# A minibinder against the mRNA interferase RelE/StbE

The starting design was a 94-residue minibinder that laid its β-sheet against the mRNA interferase RelE/StbE from Actinomycetes. All structures here were predicted, and all shifts in binding were computed from them rather than measured.

Target sequence: MKYSFRFTSAAQRQLRSIERATAMRILAALTELGDDPYREDADVKKLSGPSGLYRLRVGNYRVAYQVLDGELLILVVRVGNRREVHRRISSAGAAGPPVR

Starting binder: SQLEELLEVLKELAKAKEPALKAALVNLIISKGLAEPNEDGELEFTFQKGENYLFIWVDKDGNVSAFAQDDKFPYKDEKDVENAVKLIEEFAAL

Co-folded model of the target and the binder:
Amino acid sequence: MKYSFRFTSAAQRQLRSIERATAMRILAALTELGDDPYREDADVKKLSGPSGLYRLRVGNYRVAYQVLDGELLILVVRVGNRREVHRRISSAGAAGPPVR
Amino acid sequence: SQLEELLEVLKELAKAKEPALKAALVNLIISKGLAEPNEDGELEFTFQKGENYLFIWVDKDGNVSAFAQDDKFPYKDEKDVENAVKLIEEFAAL
């Protein structure tokens, strides 16, 4: 059964700040996830804490999302570049806030 | 709460200077059942209060960063342990 997608306002802004070809790759990976959000071939990990969010890896980008099974809905909360703790901060040209 | 338990350990981590103590405090987070390491050995957390999201990262060396995002307002992004703890405290007070 297919899941629909919704993006928070923040996730929409983050996706719009990403180079178009990369954003299309992210959207394609999300579409595959919507066919089966628990598929074994997706690069997914459940994040710690009570929110129950998941993280999908697409290249150097990370997508944080919530699966609402009762609504058949994937809510995308954050889209961001890979983050390394201690990495020098670049305030210029950054494509959205980093996510791990 | 899980957030307050985590915050207590992170406050001690911010004070720690010795690598062995930092490593022990990271392991304490794991032993308390607050997180499991990811494929890179890092601890990743999310917390939510309404439309506010908090993301926290702790690496194996005890380095901490945090990112808070309000769906209606600009986000905050803190990348050192002392400022990350302050951001987490602000979020906990929401």

The binder's first strand paired with the backbone of target Ser48 through Glu44 and Thr46. On the second strand, Tyr53 and Phe55 covered a patch formed by target Leu53, Ala64 and Val77, while the third strand reached target Gln14 and Arg78. Around the edges, acidic binder residues formed salt bridges with target arginines.

## 1. Glu42 and Asp71

The first mutant changed binder glutamate 42 to lysine and aspartate 71 to serine, both in loops. Glu42 had no stable partner, while Asp71 hydrogen-bonded to the backbone of target Ser9.

The mutant was predicted to bind worse, so the starting design remained the incumbent. No reliable pose emerged. Making the binder more positive may have suited this arginine-rich target poorly.

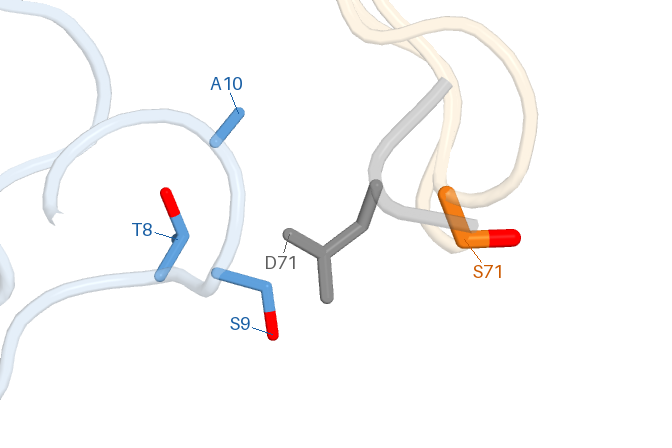
Aspartate 71 to serine, overlaid on the incumbent's pose near target Thr8, Ser9 and Ala10, with the old side chain gray, the new one orange and target residues blue. Throughout, dashed lines are the polar contacts of just the one model drawn; a bond that most other predictions lack is treated as absent in the text.

## 2. Glu36

Binder glutamate 36, a loop residue that only grazed target Lys45 and Ser48, was changed to lysine.

This was predicted to diminish binding and was dropped. The binder's placement became uncertain, though repulsion from target Lys45 was a plausible cause.

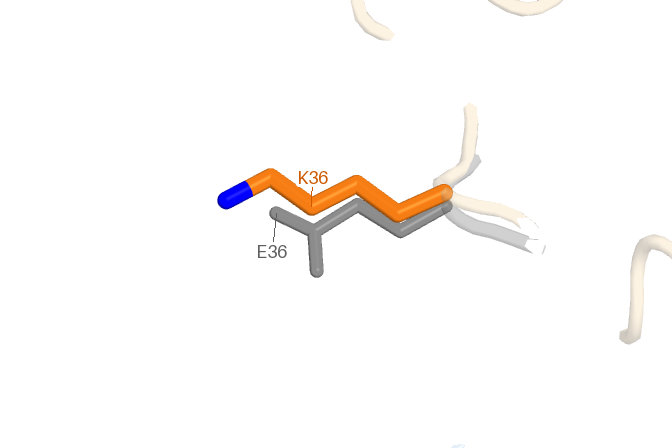
Glutamate 36 to lysine, overlaid on the incumbent's pose, with no target residue near enough to draw.

## 3. Leu34 and Gln69

This mutant changed leucine 34 to tyrosine and glutamine 69 to threonine. The loop residue Leu34 brushed target Ser48 and Gly49. Gln69, on the third strand, lay against target Ala10 and hydrogen-bonded to Gln14 and the Val77 backbone.

The pair was predicted to bind worse and was set aside, with no dependable pose. Threonine may have been too short for glutamine's hydrogen bonds, but the tyrosine could also have been responsible.

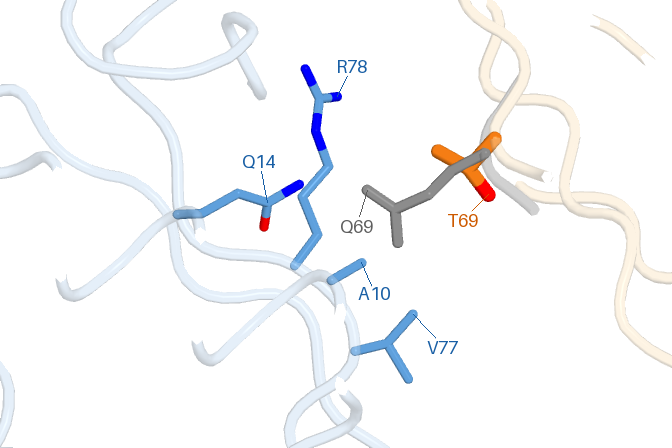
Glutamine 69 to threonine, overlaid on the incumbent's pose beside target Ala10, Gln14, Val77 and Arg78.

## 4. Asp59

On the binder's second strand, aspartate 59 was changed to glycine. It had made only glancing contact with target Val85 and His86.

The change was predicted to diminish binding, and the incumbent stood. The complex could not be modelled with confidence. Glycine's flexibility may have loosened the strand.

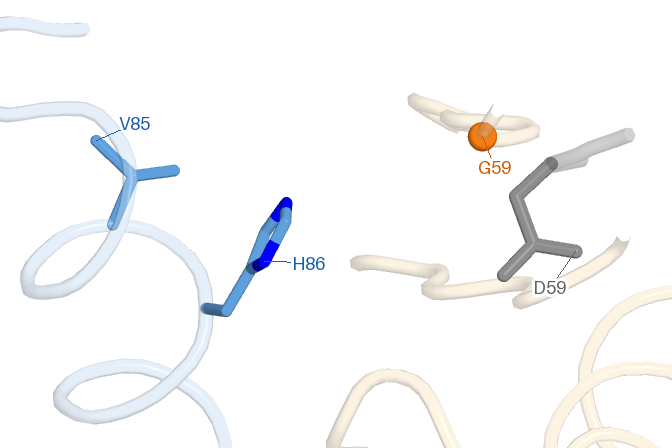
Aspartate 59 to glycine, near target Val85 and His86.

## 5. Thr46 and Ala66

Threonine 46 to leucine was combined with alanine 66 to proline. Binder Thr46 touched target Leu47, Ser51 and Leu53 and paired with the Ser48 backbone. Ala66, on the third strand, had no consistent target contact.

Predicted to bind worse, this mutant was discarded and gave no trustworthy pose. Proline lacks a backbone NH and may have disrupted the sheet, or leucine may have crowded the interface.

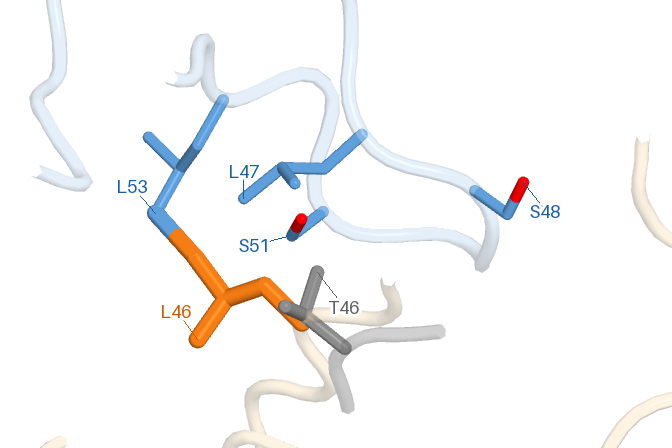
Threonine 46 to leucine, with target Leu47, Ser48, Ser51 and Leu53.

## 6. Tyr75

Binder tyrosine 75, a loop residue resting on target Pro97, was changed to proline.

The change was predicted to boost binding, and the mutant became the incumbent. Pro75 made no lasting target contact, and binder Glu44 lost a hydrogen bond to target Ser48, so the contacts did not explain the gain. Proline may have stiffened the loop in a useful shape.

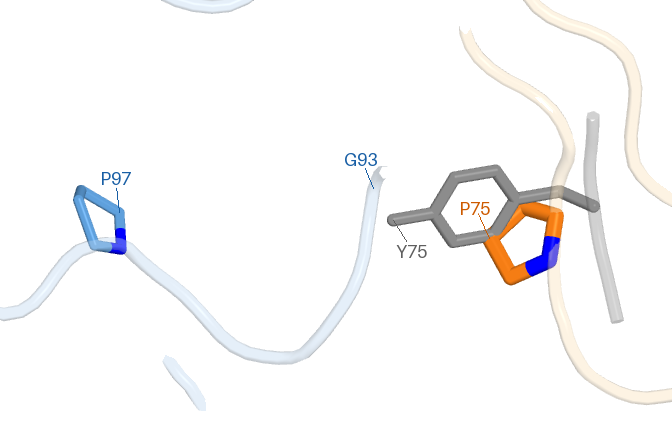
Tyrosine 75 to proline, near target Gly93 and Pro97.

## 7. Glu36

Glutamate 36 to lysine was tried again, now alongside Pro75. The glutamate still only skimmed target Lys45 and Ser48.

This mutant was predicted to bind far worse and was rejected. Again there was no reliable pose. The repeated result suggested that charge mattered even at the fringe of the interface, since electrostatic forces reach beyond direct contact.

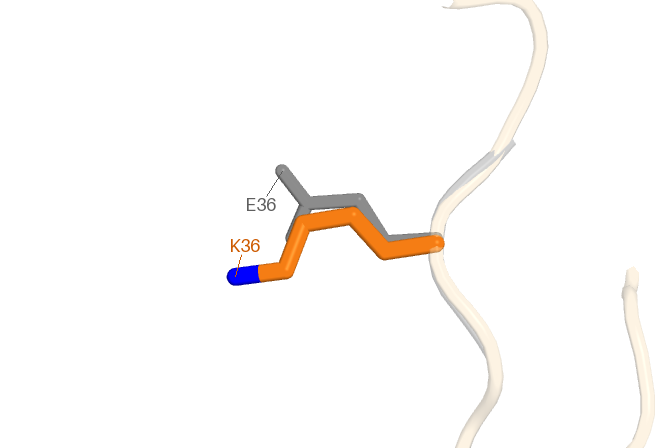
Glutamate 36 to lysine, overlaid on the incumbent's pose, with no target residue within drawing range.

## 8. Thr46

Threonine 46 was changed to alanine. In the incumbent, this first-strand residue touched target Leu47 and Leu53 and made backbone hydrogen bonds to Ser48 and Ser51.

Alanine was predicted to boost binding greatly and was carried forward. It kept all those contacts, while binder Phe55 gained target Leu47 and lost Val77. A smaller side chain probably let the surfaces settle together, consistent with the poorer result for the mutant containing Leu46.

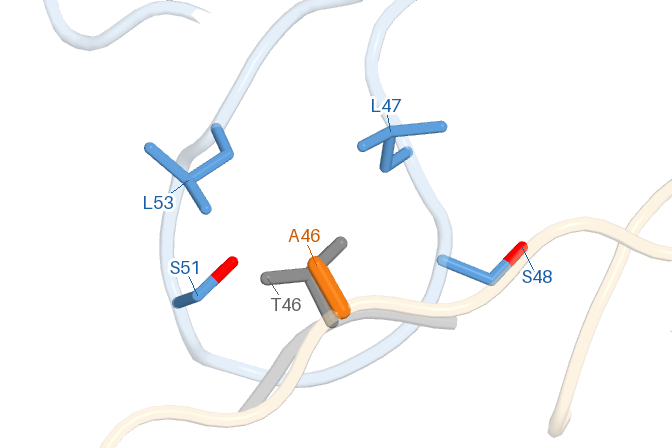
Threonine 46 to alanine, with target Leu47, Ser48, Ser51 and Leu53.

## 9. Phe45

Next door, binder phenylalanine 45, which lay against target Ser48, was changed to isoleucine.

Predicted binding was essentially unchanged, and the incumbent kept its place. Ile45 still touched Ser48. Binder Glu36 gained a backbone hydrogen bond to that serine, while Ala46 and Phe47 lost contact with target Leu53 and Gly49, respectively. The aromatic ring appeared dispensable here.

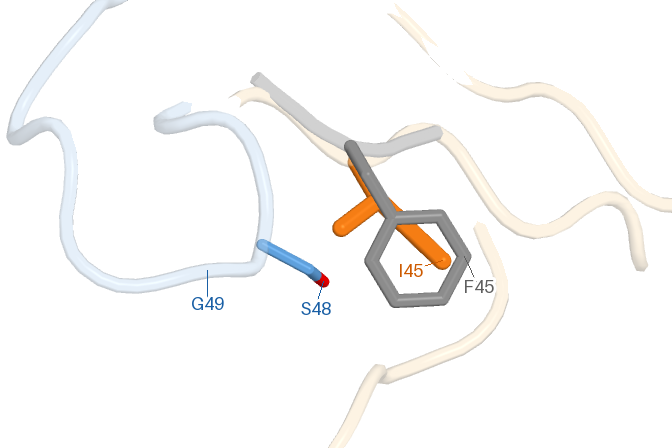
Phenylalanine 45 to isoleucine, beside target Ser48 and Gly49.

## 10. Phe55 and Ser65

This mutant changed phenylalanine 55 to glutamate and serine 65 to threonine. Binder Phe55 nestled among target Leu47, Leu53, Ala64 and Arg78, and Ser65, on the third strand, hydrogen-bonded to target Arg83.

The pair was predicted to diminish binding sharply and was dropped. In a shifted pose, Glu55 formed salt bridges with target Arg62 and Arg78 but left the leucines and alanine, while Thr65 kept the hydrogen bond. The new salt bridges probably could not repay the lost hydrophobic packing, although neither change was tested alone.

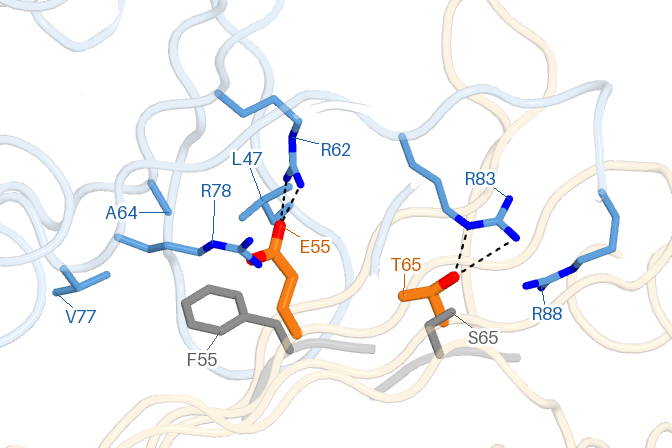
Phenylalanine 55 to glutamate and serine 65 to threonine, with target residues including Leu47, Arg62, Arg78 and Arg83.

## 11. Glu42 and Asp77

Glutamate 42 to leucine came with aspartate 77 to glutamine. Binder Glu42 still lacked a regular partner, while Asp77, on the fourth strand, formed a salt bridge with target Arg83.

The mutant was predicted to bind worse and was not kept. Leu42 touched target His86, and Gln77 traded the salt bridge for a hydrogen bond to the target's Glu84 backbone. Losing negative charge may have outweighed the added contacts.

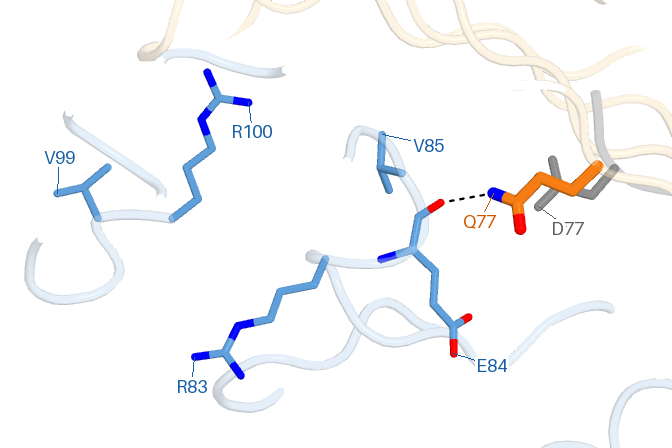
Aspartate 77 to glutamine, with target residues including Arg83, Glu84 and Val85.

## 12. Glu44

On the first strand, glutamate 44 was changed to glutamine. It had leaned on target Leu47, hydrogen-bonded to Ser48 and formed a salt bridge with Arg55.

Despite the similar shape, this mutant was predicted to bind much worse, and glutamate stayed. Gln44 retained only the backbone pairing with target Ser48. The charge probably both attracted Arg55 and held the side chain against Leu47.

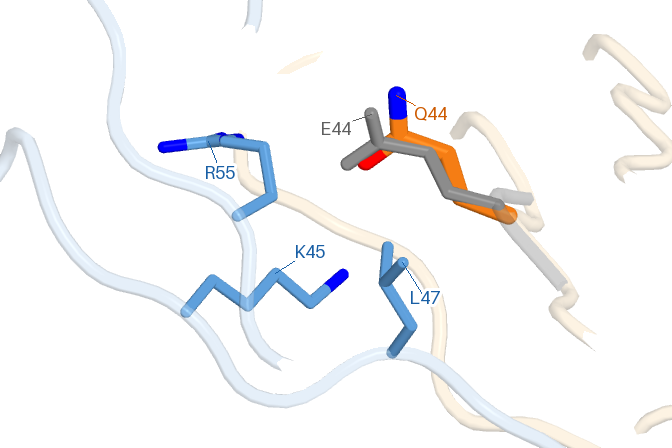
Glutamate 44 to glutamine, near target Lys45, Leu47 and Arg55.

## 13. Phe47

Binder phenylalanine 47, which covered target Gly49 and Pro50 from the first strand, was changed to leucine.

The change was predicted to diminish binding substantially and was rejected. Leu47 of the binder scarcely reached those residues, and the pose moved, separating binder Glu44 and Phe55 from target Leu47. A broad, flat ring seemed better able to anchor this glycine-proline loop.

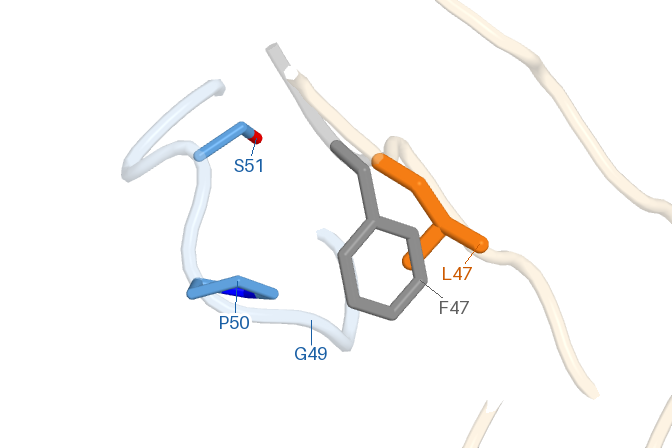
Phenylalanine 47 to leucine, with target Gly49, Pro50 and Ser51.

## 14. Phe67 and Lys79

This mutant changed phenylalanine 67 to serine and lysine 79 to tyrosine. Phe67, on the third strand, rested on target Arg78. The loop residue Lys79 lay against the like-charged target Arg83.

It was predicted to bind better and became the incumbent. Binder Ser67 and Gln69 both gained hydrogen bonds to target Arg78. Tyr79 settled against target Pro97 and Pro98, hydrogen-bonding to the latter's backbone, and binder Trp57 switched from target Arg78 to Arg100. Relieved repulsion and the new contacts may all have helped, but neither change could be credited separately.

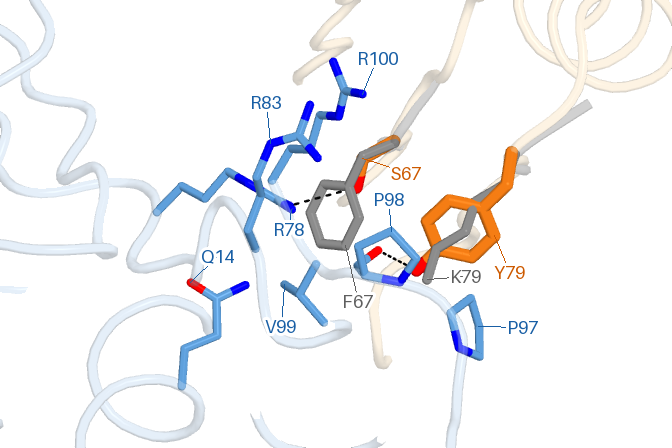
Lysine 79 to tyrosine and phenylalanine 67 to serine, with target residues including Arg78, Arg83, Pro97 and Pro98.

## 15. Gln69

Binder glutamine 69 was changed to glutamate. It had hydrogen-bonded to target Gln14, Arg78 and the Val77 backbone.

Glutamate was predicted to diminish binding and was not adopted. It kept the Gln14 bond and formed a salt bridge with Arg78, but lost the Val77 bond, while binder Asp71 lost hydrogen bonds to target Ala10 and Arg13. The site probably favored glutamine's ability to donate a hydrogen bond, which a carboxylate lacks.

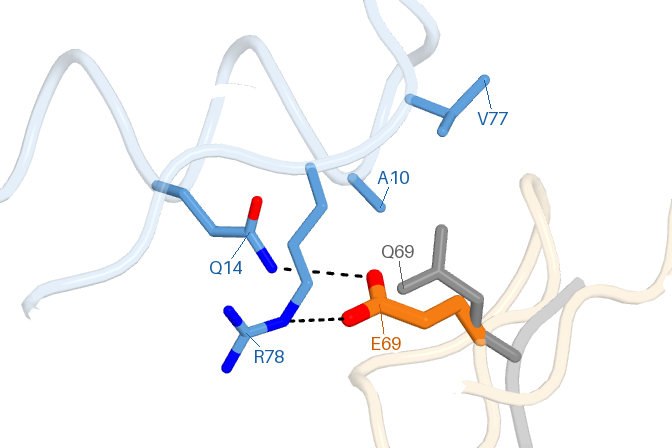
Glutamine 69 to glutamate, among target Ala10, Gln14, Val77 and Arg78.

## 16. Glu39 and Glu44

Glutamate 39 to proline was paired with glutamate 44 to threonine. The loop residue Glu39 formed salt bridges with target Arg55 and Arg57. Glu44 did so with target Arg55 and Arg62, besides contacting Leu47 and Ser48.

The mutant was predicted to bind worse, leaving the incumbent in place. Pro39 had no stable contact, while Thr44 still touched target Leu47 and paired with Ser48. The missing salt bridges were the likely cost, though each change's share was unknown.

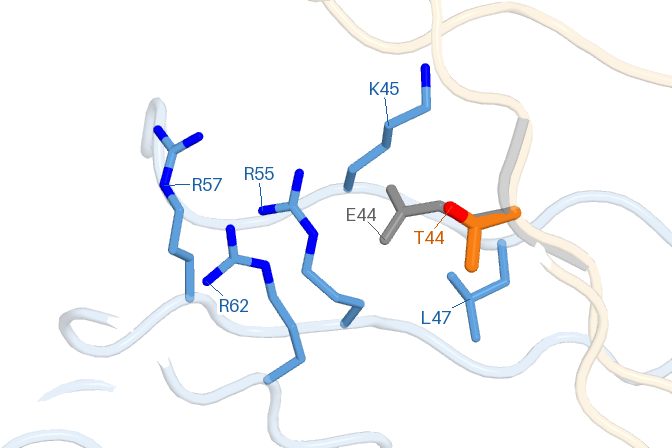
Glutamate 44 to threonine, with target residues including Leu47, Arg55, Arg57 and Arg62.

## The best design

Mutant 14 was the best overall and was predicted to bind far better than the start. It carried threonine 46 to alanine, phenylalanine 67 to serine, tyrosine 75 to proline and lysine 79 to tyrosine.

Final binder: SQLEELLEVLKELAKAKEPALKAALVNLIISKGLAEPNEDGELEFAFQKGENYLFIWVDKDGNVSASAQDDKFPPKDEYDVENAVKLIEEFAAL

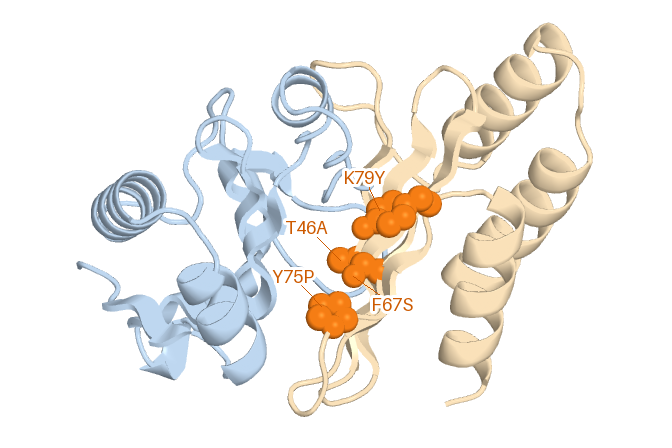
The final complex, with the target pale blue, the binder pale orange and side chains that differ from the start as orange spheres.

## What this target wants from a binder

The predictions favored a binder strand paired with target Ser48, carrying glutamate at 44, a small alanine at 46 and an aromatic ring at 47. Position 45 accepted either phenylalanine or isoleucine. Beside this strand, the favored designs kept Tyr53 and Phe55 over the hydrophobic patch around target Leu53.

They also favored an acidic rim. In the final model, binder Glu39, Asp40, Glu42 and Glu44 all formed salt bridges with target arginines. Glutamine was preferred at binder position 69 and proline at loop position 75, while Ser67 and Tyr79 were supported only as a pair.

The predictions argued against lysine at 36, glycine at 59 and neutralizing Glu44, and less directly against proline within the sheet. Negative charge was not welcome everywhere: mutants with glutamate at 55 or 69 gained salt bridges, yet gave up hydrophobic packing or hydrogen bonds and were predicted to bind worse.